The starting design is an antibody Fv set against a fungal DUF423 domain-containing protein.

Target: MPSNVLLKAAAILGGTSIGLCSYGSHSIKNIQGITERQIESWSTASKYQQFGALSLLCLYSISKTSAIKPKRISLSATLIFSGTLMFSGSIYLLVLNKDRFKFLGPVTPIGGLAMMAGWFALLF

Starting design: VH: QVQLVQSGAEVKKPGSSVKVSCKASGYTSTSYYISWVRQAPGQGLEYLGYITPDEGETNYNEKFKGRVTITADKSTSTAYMELSSLRSEDTAVYYCARGKVYILDPNGIDVWGQGTMVTVSS VL: DVVMTQSPLSLPVTLGQPASISCRSSQSLDGFGIPPRLNWFQQRPGQSPRRLIYKASNRDSGVPDRFSGSGSGTDFTLKISRVEAEDVGVYYCMQYLQRLSTFGQGTKLEIK

Structure prediction before any mutation:
């Protein structure tokens, strides 16, 4: 990811994660038929989105130094960004309408693995 | 065709318990919860509680907490409502009804069972 | 708990004339961009309830278009444009905003 895209991505993910966390805390938990598992899943999704956003912001700050090669930062940022969208995005959609989005079930763990790979990419 | 078929009428003595069944057919969605509602003779509708389809999570009306138990058997697509420590005031028609969880497009209760008369008398 | 209050409780109507049933909730049933969580049910004599309306204004399939629902916030109305003999029964509003639904007292519609 180019560094100007990286800062924008971090800002959008960070800002929207706060709104989604608030929606989960104040709106979703009172809906008739909602389960405790669904409430927890939404909370997990918003917290991991916050984590992903902060990770991208940190990578942006590091990209302004000579500490890590730009190619490794770009690889790590791409994996963390795409993994966060897959992980948190799939969970949000599954909570919103399980019947319509059940095909996203496998996307959640793949997103988690992509986030993990993005972090480990900083070792090489 | 979506149907909720309930067990037959019951006559019970005070202090006993009753278990009403509700067999669902015509759908397989995991997004539908089963609610239980009762109606005393000549009276309005009173909500007892519900059970979720996959997780089996229940929520009960506080008025009946401790006396009502709602369960489900996924293998037979059947929900059950058990009311214990029966009193004459519990004489009513008991309905099961399904509802759908759509956070963005909630529809409430859409289909009712035929009702089960439970009579509590000495 | 959300209290649902219907009026009138008894509604005698002449065939072919309009009927209107009011339902008021103790709390708002909608929000920004969120449709009202209100059902209307019809219970004919000796039958189980039947859904007429969901989301306060959406007519269920198979429900005649002479039935309409309206309202927002705490005030809701069910209207029948021209009452027919088959419309006799008790009408209930129900909120499904909270985990546990509550019903209005019911409005008994009768033909004069």
């Amino acid at each position: 990811m180019p560094s100007n895209v990286l800062l924008k991505a971090a800002a959008i993910l960070g800002g929207t994660s706060i709104g989604l966390c608030s929606y989960g805390s104040h709106s979703i938990k009172n809906i008739q038929g909602i389960t405790e598992r669904q409430i927890e899943s939404w909370s997990t999704a918003s917290k991991y989105q916050q984590f992903g956003a902060l990770s991208l912001l940190c990578l942006y700050s590091i990209s302004k130094t000579s500490a890590i090669k730009p190619k490794r930062i770009s690889l790590s940022a791409t994996l963390i960004f795409s993994g966060t969208l897959m992980f948190s995005g799939s969970i949000y959609l599954l909570v919103l309408n399980k019947d319509r989005f059940k095909f996203l079930g496998p996307v959640t763990p793949i997103g988690g693995l992509a986030m993990m790979a993005g972090w480990f990419a900083l070792l090489f | 065709q979506v149907q909720l078929v309930q067990s037959g009428a019951e006559v019970k003595k005070p202090g006993s318990s009753v278990k009403v069944s509700c067999k669902a057919s015509g759908y397989t969605s995991t997004s539908y919860y089963i609610s239980w509602v009762r109606q005393a003779p000549g009276q309005g509708l009173e909500y007892l509680g519900y059970i979720t389809p996959d997780e089996g999570e229940t929520n009960y009306n506080e008025k009946f907490k401790g006396r009502v138990t709602i369960t489900a058997d996924k293998s037979t697509s059947t929900a059950y409502m058990e009311l214990s420590s029966l009193r004459s005031e519990d004489t009513a028609v008991y309905y099961c009804a399904r509802g759908k969880v759509y956070i963005l497009d909630p529809n409430g209760i859409d289909v009712w069972g035929q009702g089960t008369m439970v009579t509590v008398s000495s | 708990d959300v209290v649902m209050t219907q009026s009138p409780l008894s509604l005698p109507v002449t065939l072919g004339q309009p009927a209107s049933i009011s339902c008021r909730s103790s709390q708002s049933l909608d929000g920004f961009g969120i449709p009202p969580r209100l059902n209307w049910f019809q219970q004919r004599p000796g039958q189980s309830p039947r859904r007429l309306i969901y989301k306060a204004s959406n007519r269920d399939s198979g429900v005649p278009d002479r039935f309409s629902g309206s309202g927002s916030g705490t005030d809701f109305t069910l209207k029948i444009s021209r009452v027919e003999a088959e419309d006799v029964g008790v009408y209930y509003c129900m909120q499904y905003l909270q985990r546990l639904s509550t019903f209005g007292q019911g409005t008994k519609l009768e033909i004069k």

Binder residues carry H: (heavy chain) or L: (light chain), and unprefixed residues are the target's. Numbering is sequential along each chain. All structures and binding outcomes here are computer predictions, not measurements.

The binder surrounds the target loop from K29 to T35, with H:Y33, H:Y47, L:R99 and L:S101 hydrogen-bonding to Q32. H:I103 rests against I28, I31, I34, V95 and L96, while H:D54 and H:K100 form salt bridges with K98 and D99, respectively.

## Trial 1

The swap is Y to L at position H:33, in CDR-H1. The tyrosine hydrogen-bonds to Q32 and lies against Q32 and G33. What is the expected effect on binding?

Result: Likely improved, and this design becomes the parent, the best so far. Leucine still touches Q32 but gives up the hydrogen bond and G33. A smaller side chain may fit this loop more comfortably.

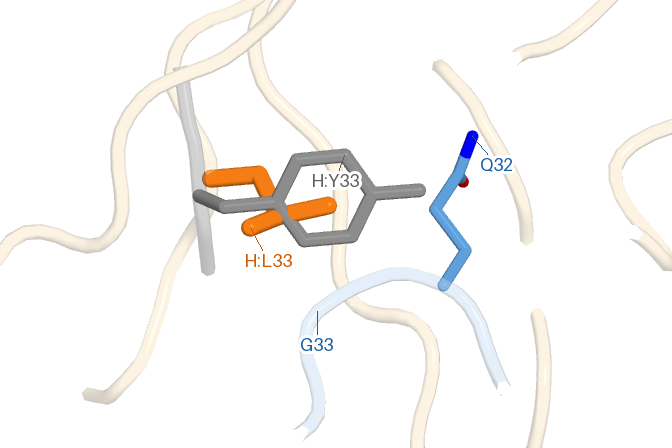
Y to L at position H:33 beside Q32 and G33, with the old side chain gray, the new one orange and target residues blue. Only one of the repeated predictions is pictured each time, with dashes for its possible hydrogen bonds; the text goes by what most predictions agree on, which may be fewer bonds.

## Trial 2

The swaps are D to F at position H:54, the CDR-H2 partner of K98, and I to F at position H:103, which touches I28, I31 and L96 from CDR-H3. Does this variant bind more tightly than the parent?

Result: No, it is predicted to bind far less tightly, and the parent stays. H:F103 keeps those contacts and adds Y23, but H:F54 only grazes K98. Lost charge pairing or excess bulk could be responsible.

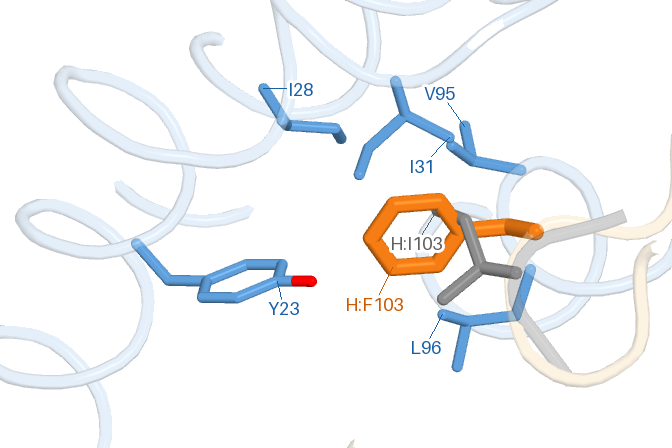
I to F at position H:103, with Y23, I28, I31, V95 and L96.

## Trial 3

CDR-L3 takes Q to K at position L:98 and R to K at position L:99. The glutamine skims N30 and Q32, while the arginine's backbone hydrogen-bonds to both. Can the pair be regarded as beneficial?

Result: Yes, modelled binding improves, and both swaps are kept. The lysines make the same contacts as their predecessors, leaving the gain unexplained.

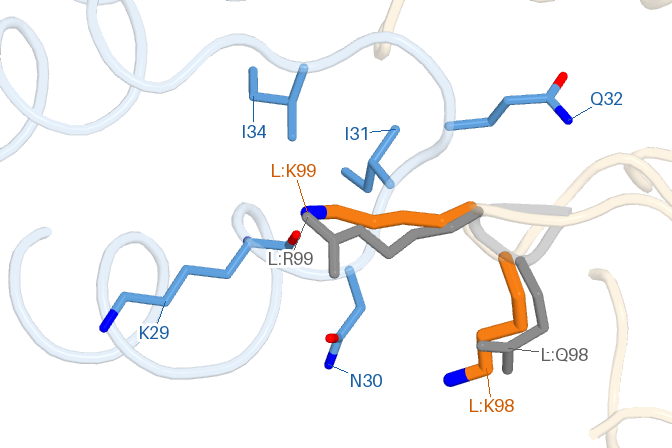
Q to K at position L:98 and R to K at position L:99, with K29 through Q32 and I34.

## Trial 4

D to E at position H:54 lengthens the acid paired with K98. Would this variant bind less well than the parent?

Result: Yes, less well by prediction, so it is dropped. Glutamate finds no stable contact, and the salt bridge between H:K100 and D99 also disappears. With charge unchanged, aspartate's shorter reach seems to matter.

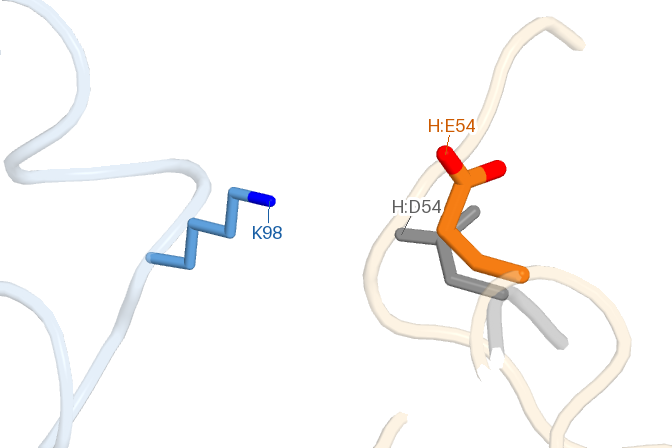
D to E at position H:54, with K98.

## Trial 5

D to N at position H:54 neutralizes the partner of K98. L to R at position H:104 replaces a CDR-H3 leucine resting on L96. If both go in, does binding go down?

Result: Yes, computed binding drops sharply, and neither is kept. The binder cannot be placed reliably, so its new contacts are unknown. Removing the acid or putting a charge beside nonpolar L96 could each be costly.

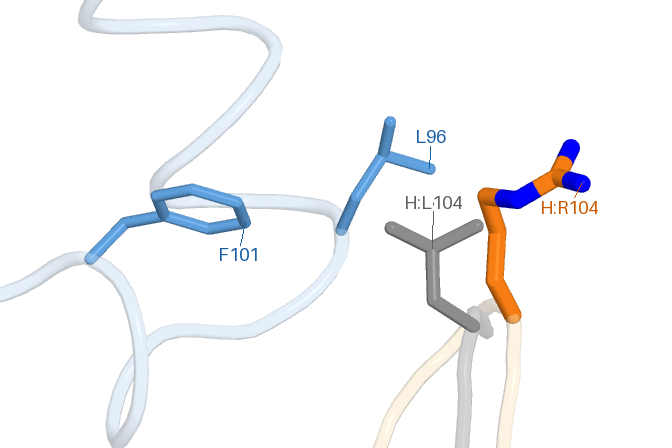
L to R at position H:104, with L96 and F101.

## Trial 6

V to T at position H:101 alters a CDR-H3 residue touching Q32. P to T at position L:36 replaces a CDR-L1 proline with no lasting target contact. Before ordering this variant, should you expect binding to suffer?

Result: No, the swaps are predicted to help, and both join the parent. H:T101 adds a hydrogen bond to the Q32 backbone. L:T36 stays off the target, but the nearby L:F32 backbone now bonds to Y23. The hydroxyl at H:101 or a freer CDR-L1 may explain the gain.

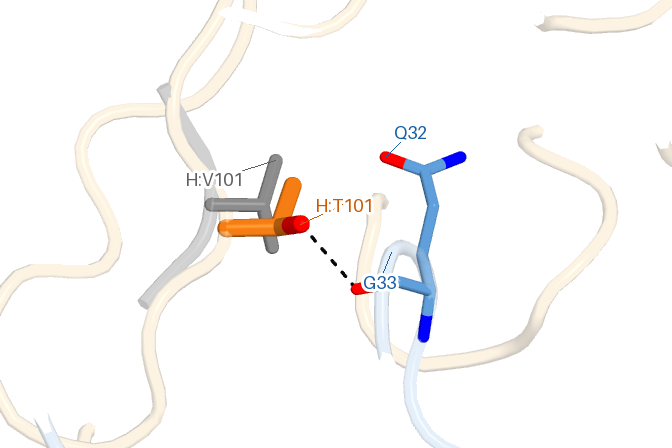
V to T at position H:101, with Q32 and G33.

## Trial 7

D to E at position H:54, opposite K98, comes with L to N at position L:97, in CDR-L3, where the leucine bonds backbone to backbone with Q32. What binding outcome is expected relative to the parent?

Result: Likely impaired, so the parent stands. Glutamate again loses K98, and asparagine loses the Q32 bond. The glutamate is unfavorable alone in trial 4, so the asparagine's share is unclear.

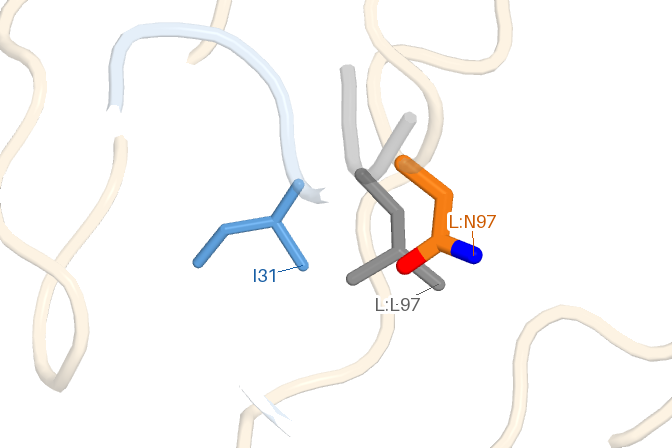
L to N at position L:97, with I31.

## Trial 8

The swaps are L to Y at position H:33, where leucine now only brushes Q32 and G33, and E to D at position H:55, a CDR-H2 contact with T35. Is binding tighter than the parent's?

Result: No, it is modelled as weaker, and both are discarded. Tyrosine regains its Q32 hydrogen bond, and H:D55 bonds to T35 and pairs with R37. However, the salt bridges to K98 and D99 vanish, perhaps outweighing these gains.

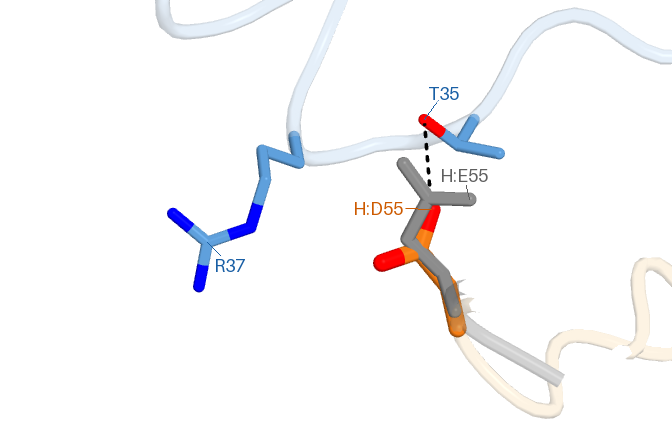
E to D at position H:55, with T35 and R37.

## Trial 9

E to D at position H:55, against T35, accompanies K to V at position H:100, the CDR-H3 salt-bridge partner of D99. Does this benefit engagement of the target?

Result: Yes, it is predicted to, and both are carried forward. H:D55 still touches T35, while valine makes no persistent contact. D99 now hydrogen-bonds with H:T30 instead of H:S31, which may compensate for the lost bridge. Neither swap can be credited alone.

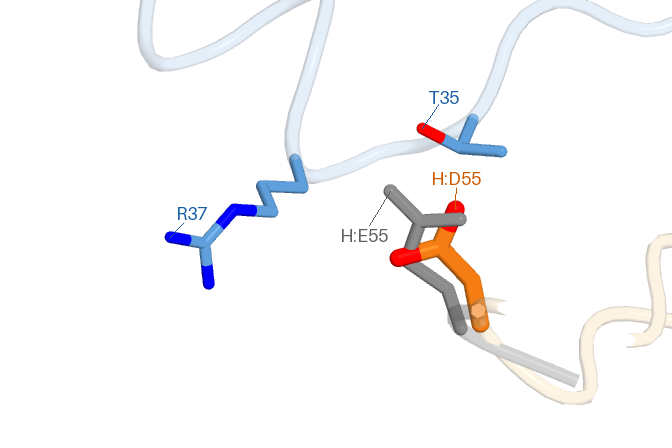
E to D at position H:55, with T35 and R37.

## Trial 10

S to N at position H:31 changes a CDR-H1 serine lightly touching K98 and D99. F to N at position L:32 changes a CDR-L1 residue whose backbone bonds to S27. Would the variant bind less well?

Result: Yes, weaker binding is expected, and the parent remains. H:N31 bonds to the K98 backbone, but L:N32 loses S27, and L:G33 loses its bond to Y23. The phenylalanine may help hold CDR-L1 against this helix.

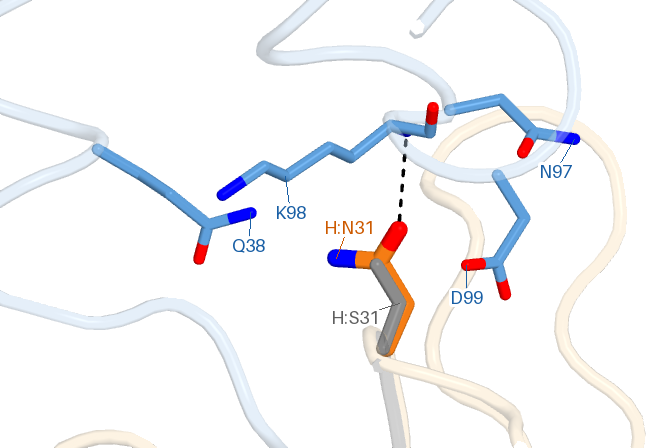
S to N at position H:31, with Q38, N97, K98 and D99.

## Trial 11

R to Q at position L:37 replaces a CDR-L1 arginine that grazes I31. L to N at position L:97 replaces the leucine backbone-bonded to Q32. With these introduced, does binding fall?

Result: Yes, predicted binding falls steeply, and both are set aside. Glutamine has no stable contact, asparagine loses Q32, and CDR-L1 loses its backbone bonds to Y23 and S27. The original side chains may support the shape of the light-chain loops.

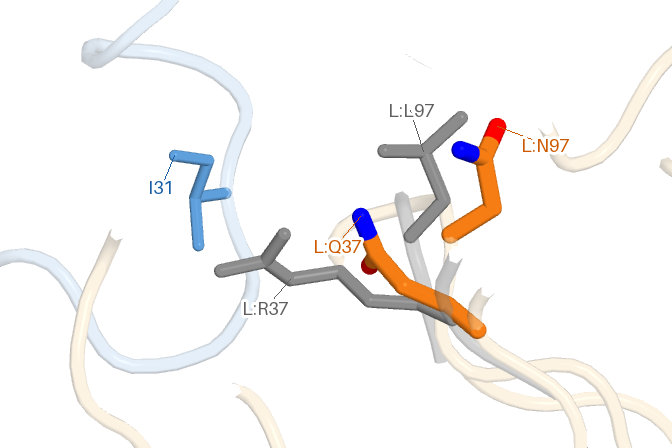
L to N at position L:97 and R to Q at position L:37, with I31.

## Trial 12

Y to T at position H:50 removes a CDR-H2 tyrosine that covers Q32 and G33 and bonds to the G33 backbone. I to Y at position L:34 enlarges a CDR-L1 residue touching Y23. Before these go on an order sheet, do they hurt binding?

Result: Yes, computed binding suffers, leaving the parent unchanged. L:Y34 reaches S27, I28 and I31, but H:T50 loses hold of the target. Threonine is probably too short to replace the ring.

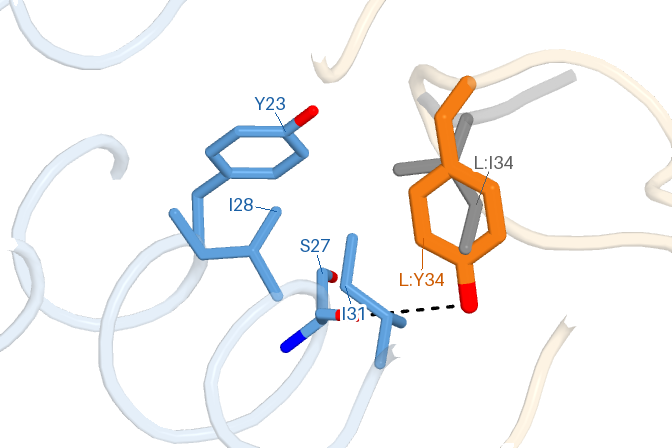
I to Y at position L:34, with Y23, S27, I28 and I31.

## Trial 13

Y to V at position H:50 removes the same ring from Q32 and G33. S to Q at position L:101 lengthens a CDR-L3 side chain hydrogen-bonded to Q32. How is binding expected to compare with the parent's?

Result: Likely much impaired, so neither is retained. No dependable arrangement of the complex emerges. Disturbing both chains' contacts with Q32 is a plausible cause.

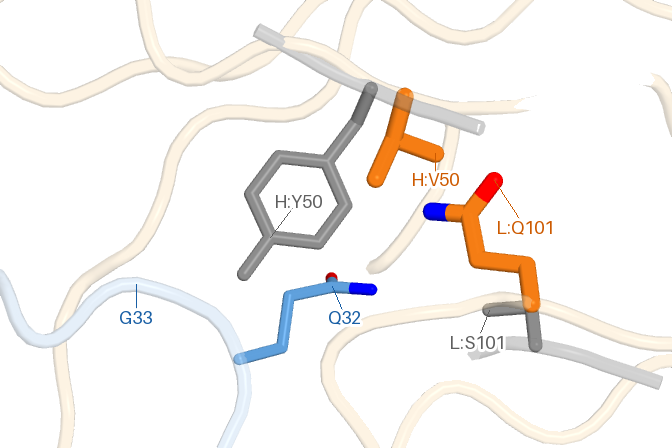
Y to V at position H:50 and S to Q at position L:101, with Q32 and G33.

## Trial 14

L to Y at position H:33, against Q32, is paired with R to Q at position L:37, which skims I31. Does this variant bind more tightly?

Result: No, less tightly in the prediction, and the parent holds. Tyrosine bonds to Q32 and glutamine has no lasting contact, while L:L97 and L:K99 lose hydrogen bonds to the target loop's backbone. Together with trials 1 and 8, this suggests tyrosine here unsettles other contacts, though the glutamine may contribute.

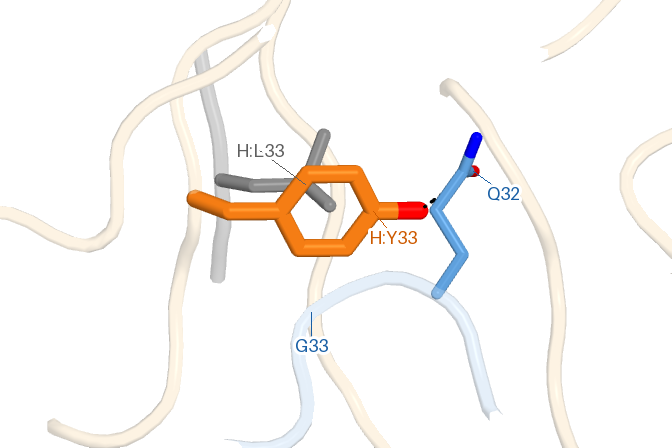
L to Y at position H:33, with Q32 and G33.

## Trial 15

CDR-H1 takes S to E at position H:29 and T to K at position H:30. Both old residues hydrogen-bond to D99. Can these swaps be called beneficial?

Result: No, predicted binding is about the same, and the parent stays. The side-chain bonds go, but H:E29 touches D99, H:K30 keeps a backbone bond and H:S31 gains one, possibly balancing the loss.

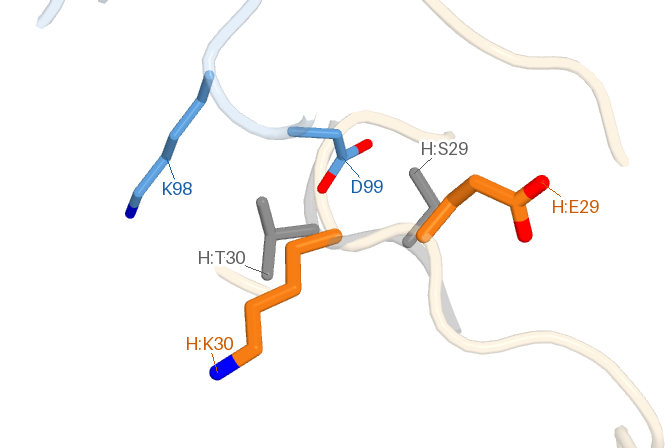
S to E at position H:29 and T to K at position H:30, with K98 and D99.

## What the target wants

The best design comes from trial 9 and is predicted to bind far better than the start. It carries H:L33, H:D55, H:V100, H:T101, L:T36, L:K98 and L:K99.

Final design: VH: QVQLVQSGAEVKKPGSSVKVSCKASGYTSTSYLISWVRQAPGQGLEYLGYITPDDGETNYNEKFKGRVTITADKSTSTAYMELSSLRSEDTAVYYCARGVTYILDPNGIDVWGQGTMVTVSS VL: DVVMTQSPLSLPVTLGQPASISCRSSQSLDGFGIPTRLNWFQQRPGQSPRRLIYKASNRDSGVPDRFSGSGSGTDFTLKISRVEAEDVGVYYCMQYLKKLSTFGQGTKLEIK

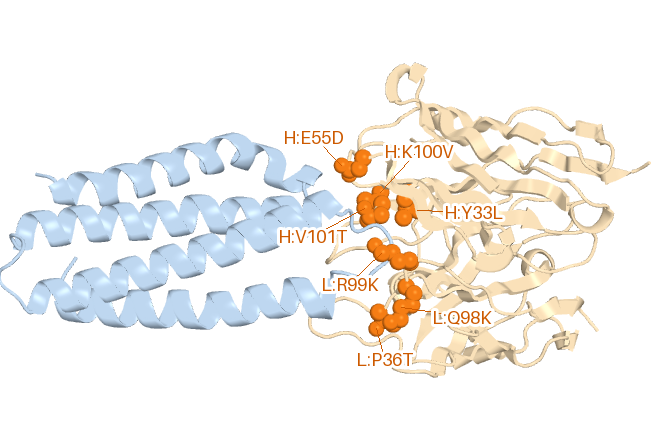
The final complex, with the target pale blue, the binder pale orange and changed side chains as orange spheres.

The predictions favor enclosing Q32 and G33 with tyrosines at H:47 and H:50, a small hydroxyl at L:101, and backbone bonds from L:L97 and L:K99. At H:33 they prefer leucine to tyrosine, the only gain traced to a single swap.

Around this center, they favor keeping aliphatic H:I103 and H:L104 against L96, the CDR-L1 backbone against Y23 and S27, and hydrogen-bond donors near D99, where a salt bridge appears dispensable. Aspartate remains preferred at H:54, although its K98 bridge is not among the final contacts.

They disfavor replacing H:D54 and, on the weaker evidence of paired swaps, shrinking H:Y50 or putting amide side chains at L:32, L:37 or L:97. New local contacts often accompany weaker predicted binding when established ones are lost elsewhere.